The target is the cellobiose-specific IIA component of the Enterococcus phosphotransferase system, which imports and phosphorylates sugars. Its site is largely helical, and the binder is a 122-residue nanobody, numbered sequentially rather than by an antibody scheme.

Target sequence: MENKLVEEDWIIGLILQGGSARSLAMQAIDQASIGQYQQSEALMSQAHEALSIAHDYHSLLTHETIEEAVLPTPLLLMHGQDHLMSAITTIDMADRMILLYRRLDKGGI

Starting binder: QVQLQESGGGLVQAGGSLRLSCAVSGSTSGIIVLGWYRQAPGKQREFVASITRNGILAYRDSVKGRFTISRDNAKNTVYLQMNSLKPEDTAVYYCNAYKYIGSNPFEYDSYWGQGTQVTVSS

Predicted starting complex, target first:
Amino acid sequence: MENKLVEEDWIIGLILQGGSARSLAMQAIDQASIGQYQQSEALMSQAHEALSIAHDYHSLLTHETIEEAVLPTPLLLMHGQDHLMSAITTIDMADRMILLYRRLDKGGI
Amino acid sequence: QVQLQESGGGLVQAGGSLRLSCAVSGSTSGIIVLGWYRQAPGKQREFVASITRNGILAYRDSVKGRFTISRDNAKNTVYLQMNSLKPEDTAVYYCNAYKYIGSNPFEYDSYWGQGTQVTVSS
């Protein structure tokens, strides 16, 4: 029972932090779209922090699940990995979209 | 390439304490988890404790409250403080590093030290 609680906490952490990273990146795009670039950069910093924590949970799950621990439900782990990959892609695209908004403002082009 | 060197093992009486150290060197960028595993003769290697780059701790249930993992980033060293030792803790203790390759979270390497013997007499 106690071992299951620890692993479930890691899966929950992966899902929540991955979701938070994606949401913050989307908010950063929104701020850039209205010219609020300082706020956009702060939100991207928070997105990267959440992504870093999600990677930590994922590393714990993949290493411990494969090697030592009672495996979590495969569907729940796959769901967590989907959140992680979505967050990675969203952050990468958000960086490029924010750069685009800056170029549009600077050049008026 | 990551190199891991354990130290601090030895013989101790039940109820005693030991502190294991693991010096981490080489290409340490990208290490996300540092930890300790142990293997007693004739048994499978088992997880003991780990610490992530963001400070998330994990412990095997049987060592919770007795063992503490910590890290000194200035010295690139990870520690395992082992208190209230039991004969069941007798094993070779291995330091382990889990490192991403590039930016892909699904490509990684695992690195191991040579191990240090811990023997707990009754």
């Amino acid at each position: 029972m106690e071992n299951k609680l620890v692993e479930e906490d890691w899966i929950i952490g992966l899902i929540l932090q991955g979701g938070s990273a994606r949401s913050l990146a989307m908010q950063a795009i929104d701020q850039a779209s209205i010219g609020q670039y300082q706020q956009s950069e702060a939100l991207m910093s928070q997105a990267h922090e959440a992504l870093s924590i999600a990677h930590d949970y994922h590393s714990l799950l993949t290493h411990e699940t494969i090697e030592e621990a009672v495996l979590p439900t495969p569907l729940l782990l796959m769901h967590g990995q989907d959140h992680l990959m979505s967050a990675i892609t969203t952050i990468d695209m958000a960086d490029r979209m924010i750069l685009l908004y800056r170029r549009l403002d600077k050049g008026g082009i | 390439q990551v190199q891991l060197q354990e130290s601090g093992g030895g013989l101790v009486q039940a109820g005693g304490s030991l502190r294991l150290s693991c010096a981490v060197s080489g290409s340490t960028s990208g290490i996300i988890v540092l930890g300790w595993y142990r293997q007693a003769p004739g048994k499978q290697r088992e997880f003991v404790a780990s610490i992530t780059r963001n400070g998330i701790l994990a412990y095997r249930d049987s060592v919770k409250g007795r063992f503490t993992i910590s890290r000194d980033n200035a010295k690139n060293t990870v520690y395992l403080q082992m208190n209230s030792l039991k004969p069941e803790d007798t094993a070779v203790y291995y330091c382990n590093a889990y490192k991403y390759i590039g930016s892909n979270p699904f490509e990684y390497d695992s690195y191991w030290g040579q191990g240090t013997q811990v023997t707990v007499s009754s």

The site centers on the target helix running from Ser52 to Thr62 and the loop beginning at His63, with Trp10 and a helical patch around Met85 nearby. Every structure and binding effect here is a model's plausible estimate, not a measurement. Each step alters the parent sequence, meaning the best design so far.

The first swap is Ile56→Val in the binder's CDR2, where isoleucine packs against the target's Tyr57. Carrying it, the binder is predicted to be impaired in binding relative to the parent sequence. The variant has no reliable pose, so contacts cannot explain the loss, though valine may be too short. Ile56 stays.

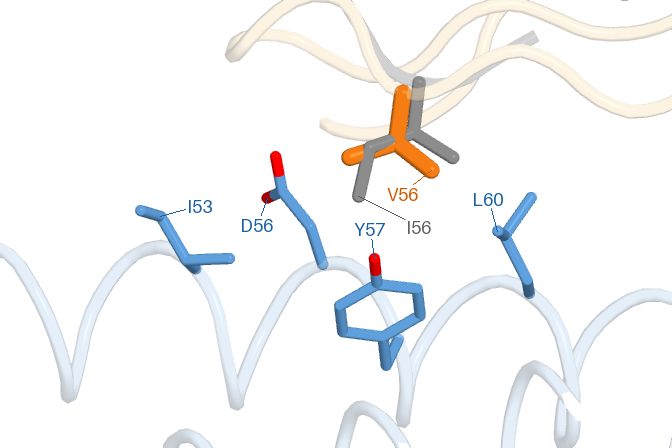
Ile56→Val near the target's Tyr57 and Leu60, with the old side chain gray, the new one orange and target residues blue. These views use one predicted model apiece and draw its polar contacts as dashes; the text counts only contacts that most of the models share.

Next comes Ile32→Leu in CDR1, where isoleucine lies against the target's His55, Asp56 and Ser59. One would expect this variant to bind more tightly than the parent sequence. Leucine keeps His55 and Ser59 but leaves Asp56, while the binder's Phe106 gains the target's Leu84 and its Tyr108 gains His58. Moving the branch away from the backbone may let CDR3 settle closer. Leu32 is carried forward.

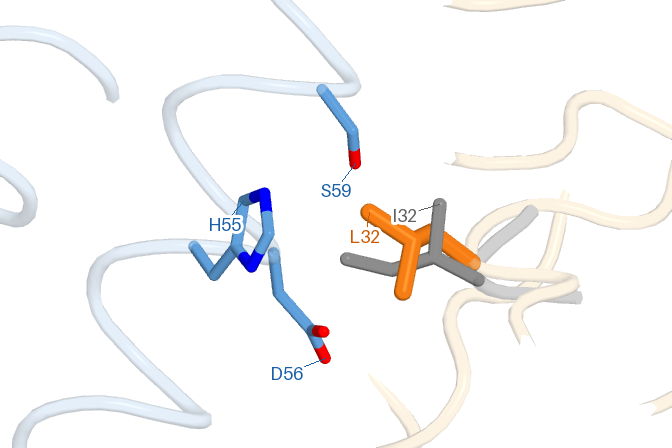
Ile32→Leu beside the target's His55, Asp56 and Ser59.

The third step is Asn54→Gly + Ile56→Val + Pro105→Glu. In CDR2, Asn54 hydrogen-bonds to the target's Ser52 and Asp56 and rests on Ile53, while Ile56 covers Tyr57 and Leu60. Pro105 in CDR3 has no lasting contact. As far as predicted binding goes, the combination is highly detrimental, and it is dropped. No dependable pose emerges. Losing the asparagine's bonds is a plausible cause, but the three effects cannot be separated.

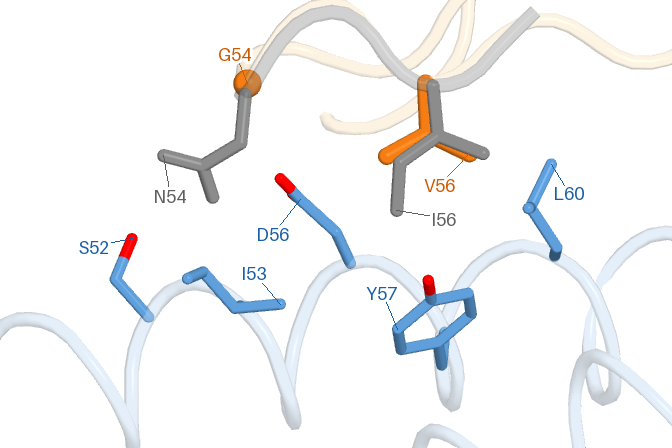
Asn54→Gly and Ile56→Val near the target's Ser52, Ile53, Asp56, Tyr57 and Leu60.

Asn54→Thr changes only that asparagine, the partner of the target's Ser52 and Asp56. It seems from the model that this variant binds far less strongly than the parent sequence. Its placement is uncertain. Threonine is polar too, but its short, branched side chain probably cannot reproduce the bonds of an amide. Asn54 remains.

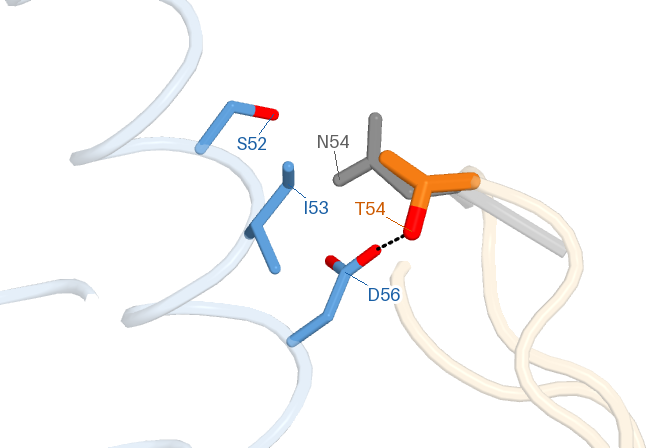
Asn54→Thr beside the target's Ser52, Ile53 and Asp56.

Val33→Ile alters a CDR1 residue that sits against the target's Ser59 and Leu60. For the modelled complex, this is a strongly affinity-enhancing change. Isoleucine holds both contacts and also reaches His63. Its extra carbon probably fills space at the end of the helix while preserving valine's branching. Ile33 joins the parent sequence.

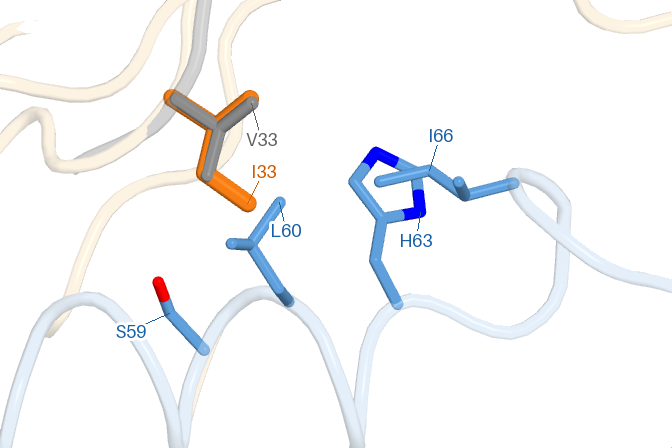
Val33→Ile with the target's Ser59, Leu60, His63 and Ile66.

Phe106→Leu replaces a CDR3 ring that touches the target's His58, Gln81, Leu84, Met85 and Ile88. For this variant, we would expect weaker binding than the parent sequence's. Leucine retains only His58 and Met85. The binder's Leu32 and Tyr100 also lose the target's His55, and its Arg53 loses a bond to the Ser52 backbone. In this setting, leucine appears too small to span the patch, and Phe106 is kept.

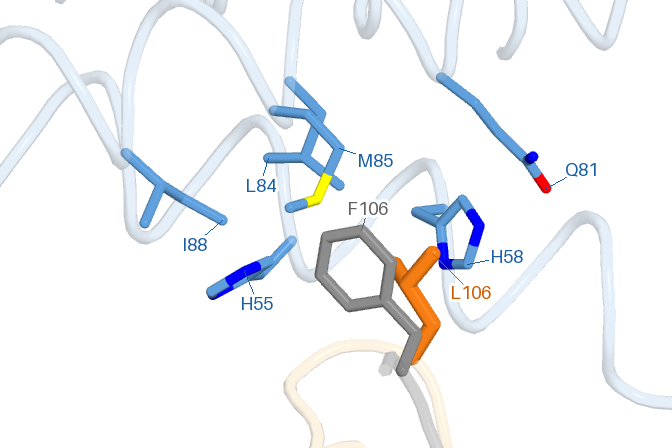
Phe106→Leu among the target's His58, Gln81, Leu84, Met85 and Ile88.

Ile56→Arg puts a long, charged side chain where the binder meets the target's Tyr57 and Leu60. With arginine, the binder is computed to be severely impaired in binding. No trustworthy pose results, and the swap is discarded. Together with the valine result, this suggests that the spot needs a nonpolar group of sufficient size.

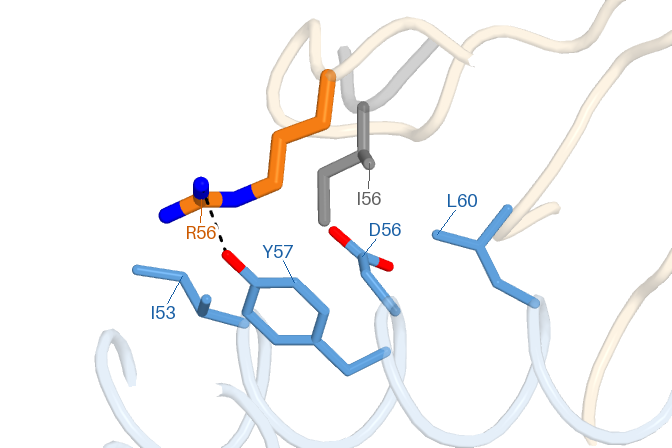
Ile56→Arg near the target's Ile53, Asp56, Tyr57 and Leu60.

Gly55→Thr changes a CDR2 residue that only grazes the target's Asp56. One would expect the variant to bind much more weakly than the parent sequence. It cannot be placed with confidence, and so faint a contact explains little. Glycine allows backbone angles that threonine resists, so it may shape the turn that presents the binder's Asn54. Gly55 stays.

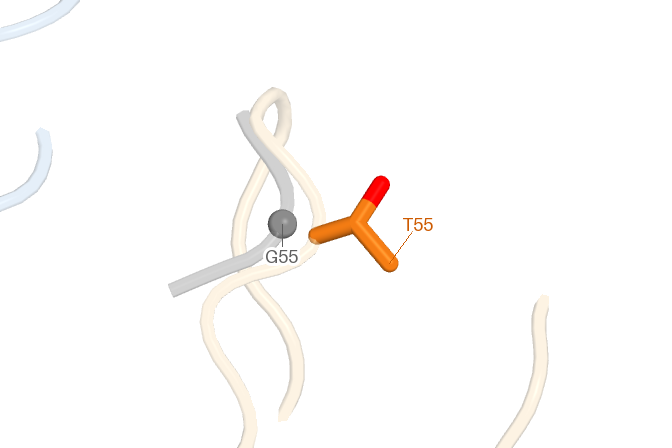
Gly55→Thr, with no target residue close enough to be drawn.

Tyr98→Trp enlarges a CDR3 residue that lies on the target's Ser59, Thr62 and His63 and hydrogen-bonds to both the side chain and backbone of Thr62. For predicted binding, the swap is very detrimental. Tryptophan touches only His63, and the binder's Phe106 loses Leu84, Met85 and Ile88. The bulkier ring lacks tyrosine's hydroxyl and may also displace the loop. Tyr98 is retained.

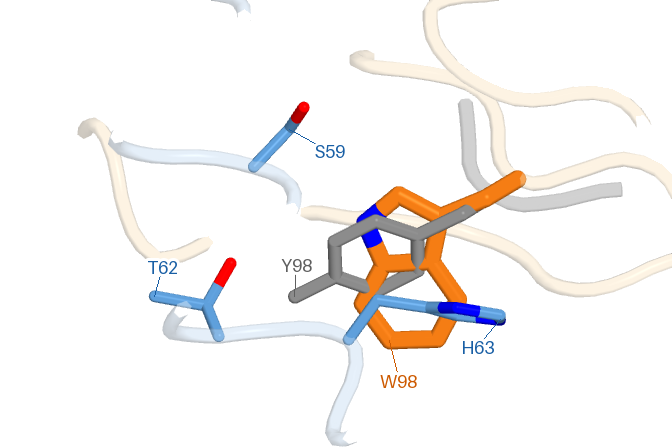
Tyr98→Trp beside the target's Ser59, Thr62 and His63.

The next step is Ala58→Asn + Tyr100→Gln + Ser110→Asp. Ala58 in CDR2 rests on the target's Trp10, while in CDR3 Tyr100 meets His55 and Ser110 just brushes His63. The modelled variant seems to bind more strongly than the parent sequence. Asn58 stays on Trp10, Gln100 hardly reaches His55, and Asp110 hydrogen-bonds to His63, which loses its bond to the binder's Tyr37. The binder's Pro105 gains a backbone bond to His55 and takes over Ile88 from Phe106. A carboxylate is a good partner for histidine, but no single swap can be credited. All three are carried forward.

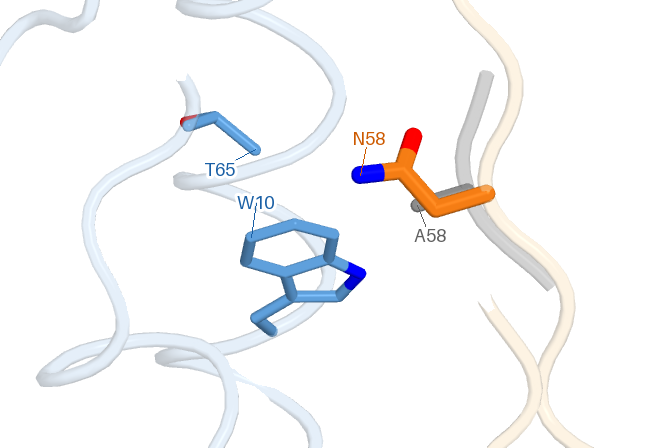
Ala58→Asn near the target's Trp10 and Thr65.

Arg53→Trp + Tyr98→Gln + Pro105→Ser alters CDR2 and CDR3 together. Arg53 forms a salt bridge with the target's Asp56 and hydrogen-bonds to Ser52, Tyr98 bonds to Thr62, and Pro105 contacts His55 and Ile88. In the computed complex, this is a sharply affinity-reducing change, and it is set aside. No convincing pose is found. Disturbing both ends of the helix at once may be too much, though each swap's share is unknown.

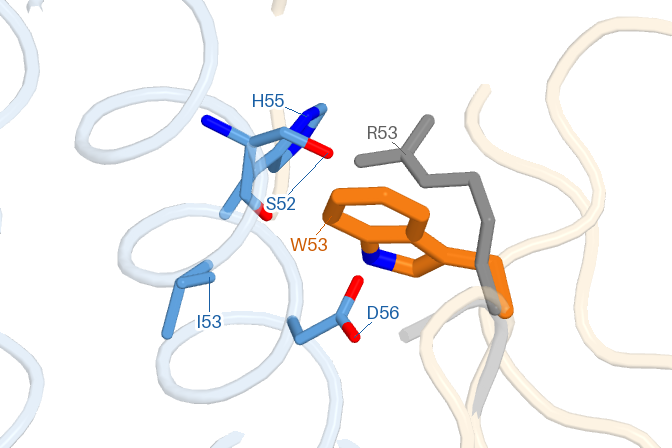
Arg53→Trp, with the variant laid onto the earlier design's pose near the target's Ser52, Ile53, His55 and Asp56.

Asp110→Lys reverses the charge of a binder residue hydrogen-bonded to the target's His63. Here we would expect binding to be weaker than the parent sequence's. Lysine instead lies against Glu64 and forms a salt bridge with it, while the binder's Tyr37 comes to touch His63. An exposed salt bridge apparently does not repay the lost bond to histidine. Asp110 stays.

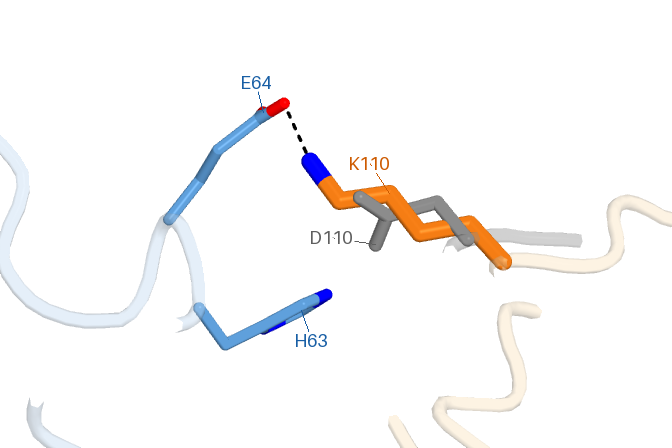
Asp110→Lys beside the target's His63 and Glu64.

Pro105→Ser, on its own, replaces the binder residue that touches the target's Ile88 and bonds through its backbone to His55. Carrying serine, the binder is predicted to bind less well than the parent sequence. Serine makes no persistent contact. The binder's Phe106 shifts from Gln81 toward His55 and Ile88, and its Asn96 loses a bond to His63. Proline probably supplies both a nonpolar surface and loop rigidity, and it is kept.

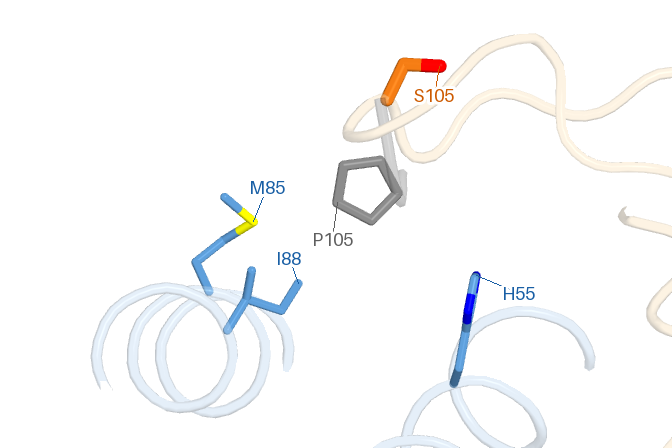
Pro105→Ser near the target's His55, Met85 and Ile88.

Tyr98→Leu puts an aliphatic group in place of the ring that covers the target's Ser59, Thr62 and His63. One would expect this variant to bind more weakly than the parent sequence. Leucine keeps Ser59 and His63 but loses Thr62 entirely, and a new bond from the binder's Arg53 to His55 does not compensate. Since tryptophan also lost Thr62, tyrosine's hydroxyl and reach probably matter. Tyr98 remains.

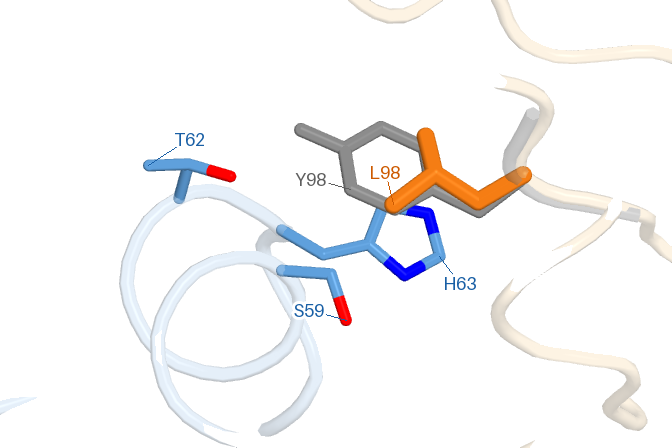
Tyr98→Leu beside the target's Ser59, Thr62 and His63.

Phe106→Leu returns in the current parent sequence, where the ring touches the target's His58, Gln81, Leu84 and Met85. As far as predicted binding goes, the swap is about neutral. Leucine keeps all but Gln81. The binder's Tyr37 gains the target's Thr65, while its Asp61 approaches the like-charged Glu68. With Pro105 now covering Ile88, the ring may matter less than before, illustrating how a swap depends on its surroundings. The parent sequence is unchanged.

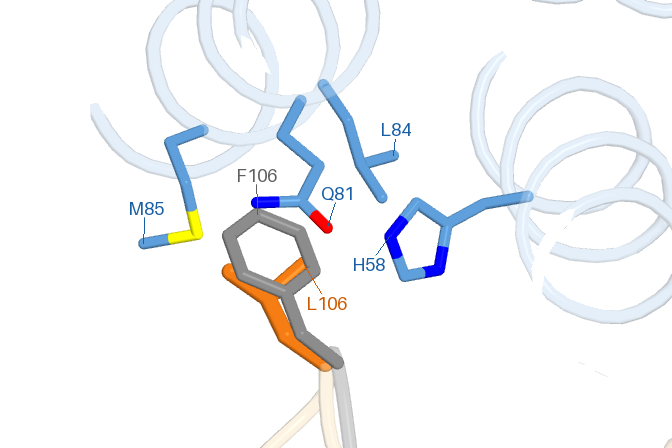
Phe106→Leu among the target's His58, Gln81, Leu84 and Met85.

Asn96→Lys changes a CDR3 residue hydrogen-bonded to the target's His63. The prediction suggests that this variant binds less strongly than the parent sequence. Lysine also bonds to His63, but the binder's Asp110 no longer does. The longer, positive side chain may disrupt the shared hold on the histidine. Asn96 stays.

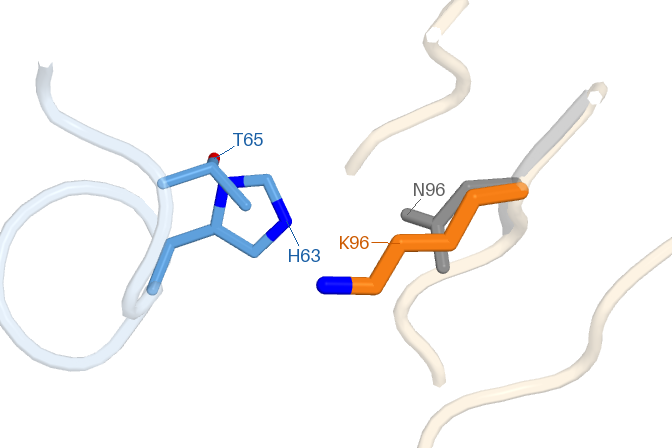
Asn96→Lys near the target's His63 and Thr65.

Arg53→Thr + Ile56→Lys + Gln100→Asn replaces the binder's partner for the target's Ser52 and Asp56, its cover for Tyr57 and Leu60, and a residue that skims His55. For the modelled complex, this is a strongly affinity-reducing change, and it is not adopted. The pose is unresolved. A lost salt bridge and a charge on a nonpolar patch are both plausible causes, but neither is isolated here.

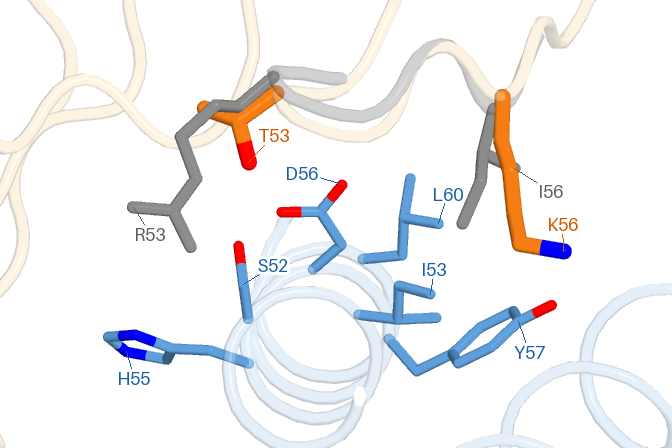
Ile56→Lys and Arg53→Thr, with the variant laid onto the earlier design's pose near the target's Ser52, Asp56, Tyr57 and Leu60.

The best design overall carries Ile32→Leu + Val33→Ile + Ala58→Asn + Tyr100→Gln + Ser110→Asp. It is predicted to bind far better than the starting binder, with moderate confidence in its interface.

Final binder: QVQLQESGGGLVQAGGSLRLSCAVSGSTSGILILGWYRQAPGKQREFVASITRNGILNYRDSVKGRFTISRDNAKNTVYLQMNSLKPEDTAVYYCNAYKQIGSNPFEYDDYWGQGTQVTVSS

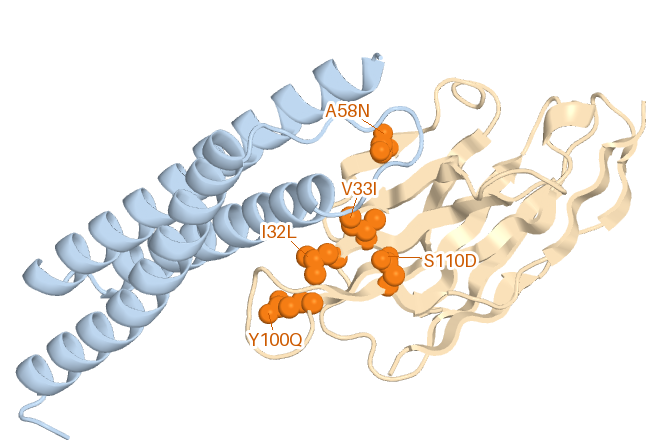
The whole final complex, with the target pale blue, the binder pale orange and side chains that differ from the start as orange spheres.

For this target, the predictions favor a binder that matches polar and nonpolar patches along the central helix. The target's Ser52 and Asp56 are held by the binder's Arg53 and Asn54, with Thr52 adding a bond to Asp56 and Gly55 probably shaping the turn. The target's His55, Tyr57, Ser59 and Leu60 suit well-fitted aliphatic groups, supplied by Leu32, Ile33 and Ile56. Its Thr62 favors tyrosine at binder position 98, and its His63 suits the short polar pair Asn96 and Asp110. The binder's Tyr108 lies along the helix, bonding to His55 and His58. The patch around the target's Met85 favors proline at 105 and a large nonpolar residue at 106, where phenylalanine is the safer choice.

The predictions argue against shortening or charging binder position 56, threonine at 54 or 55, tryptophan or leucine at 98, serine at 105, and lysine at 96 or 110, even where it offers a new salt bridge.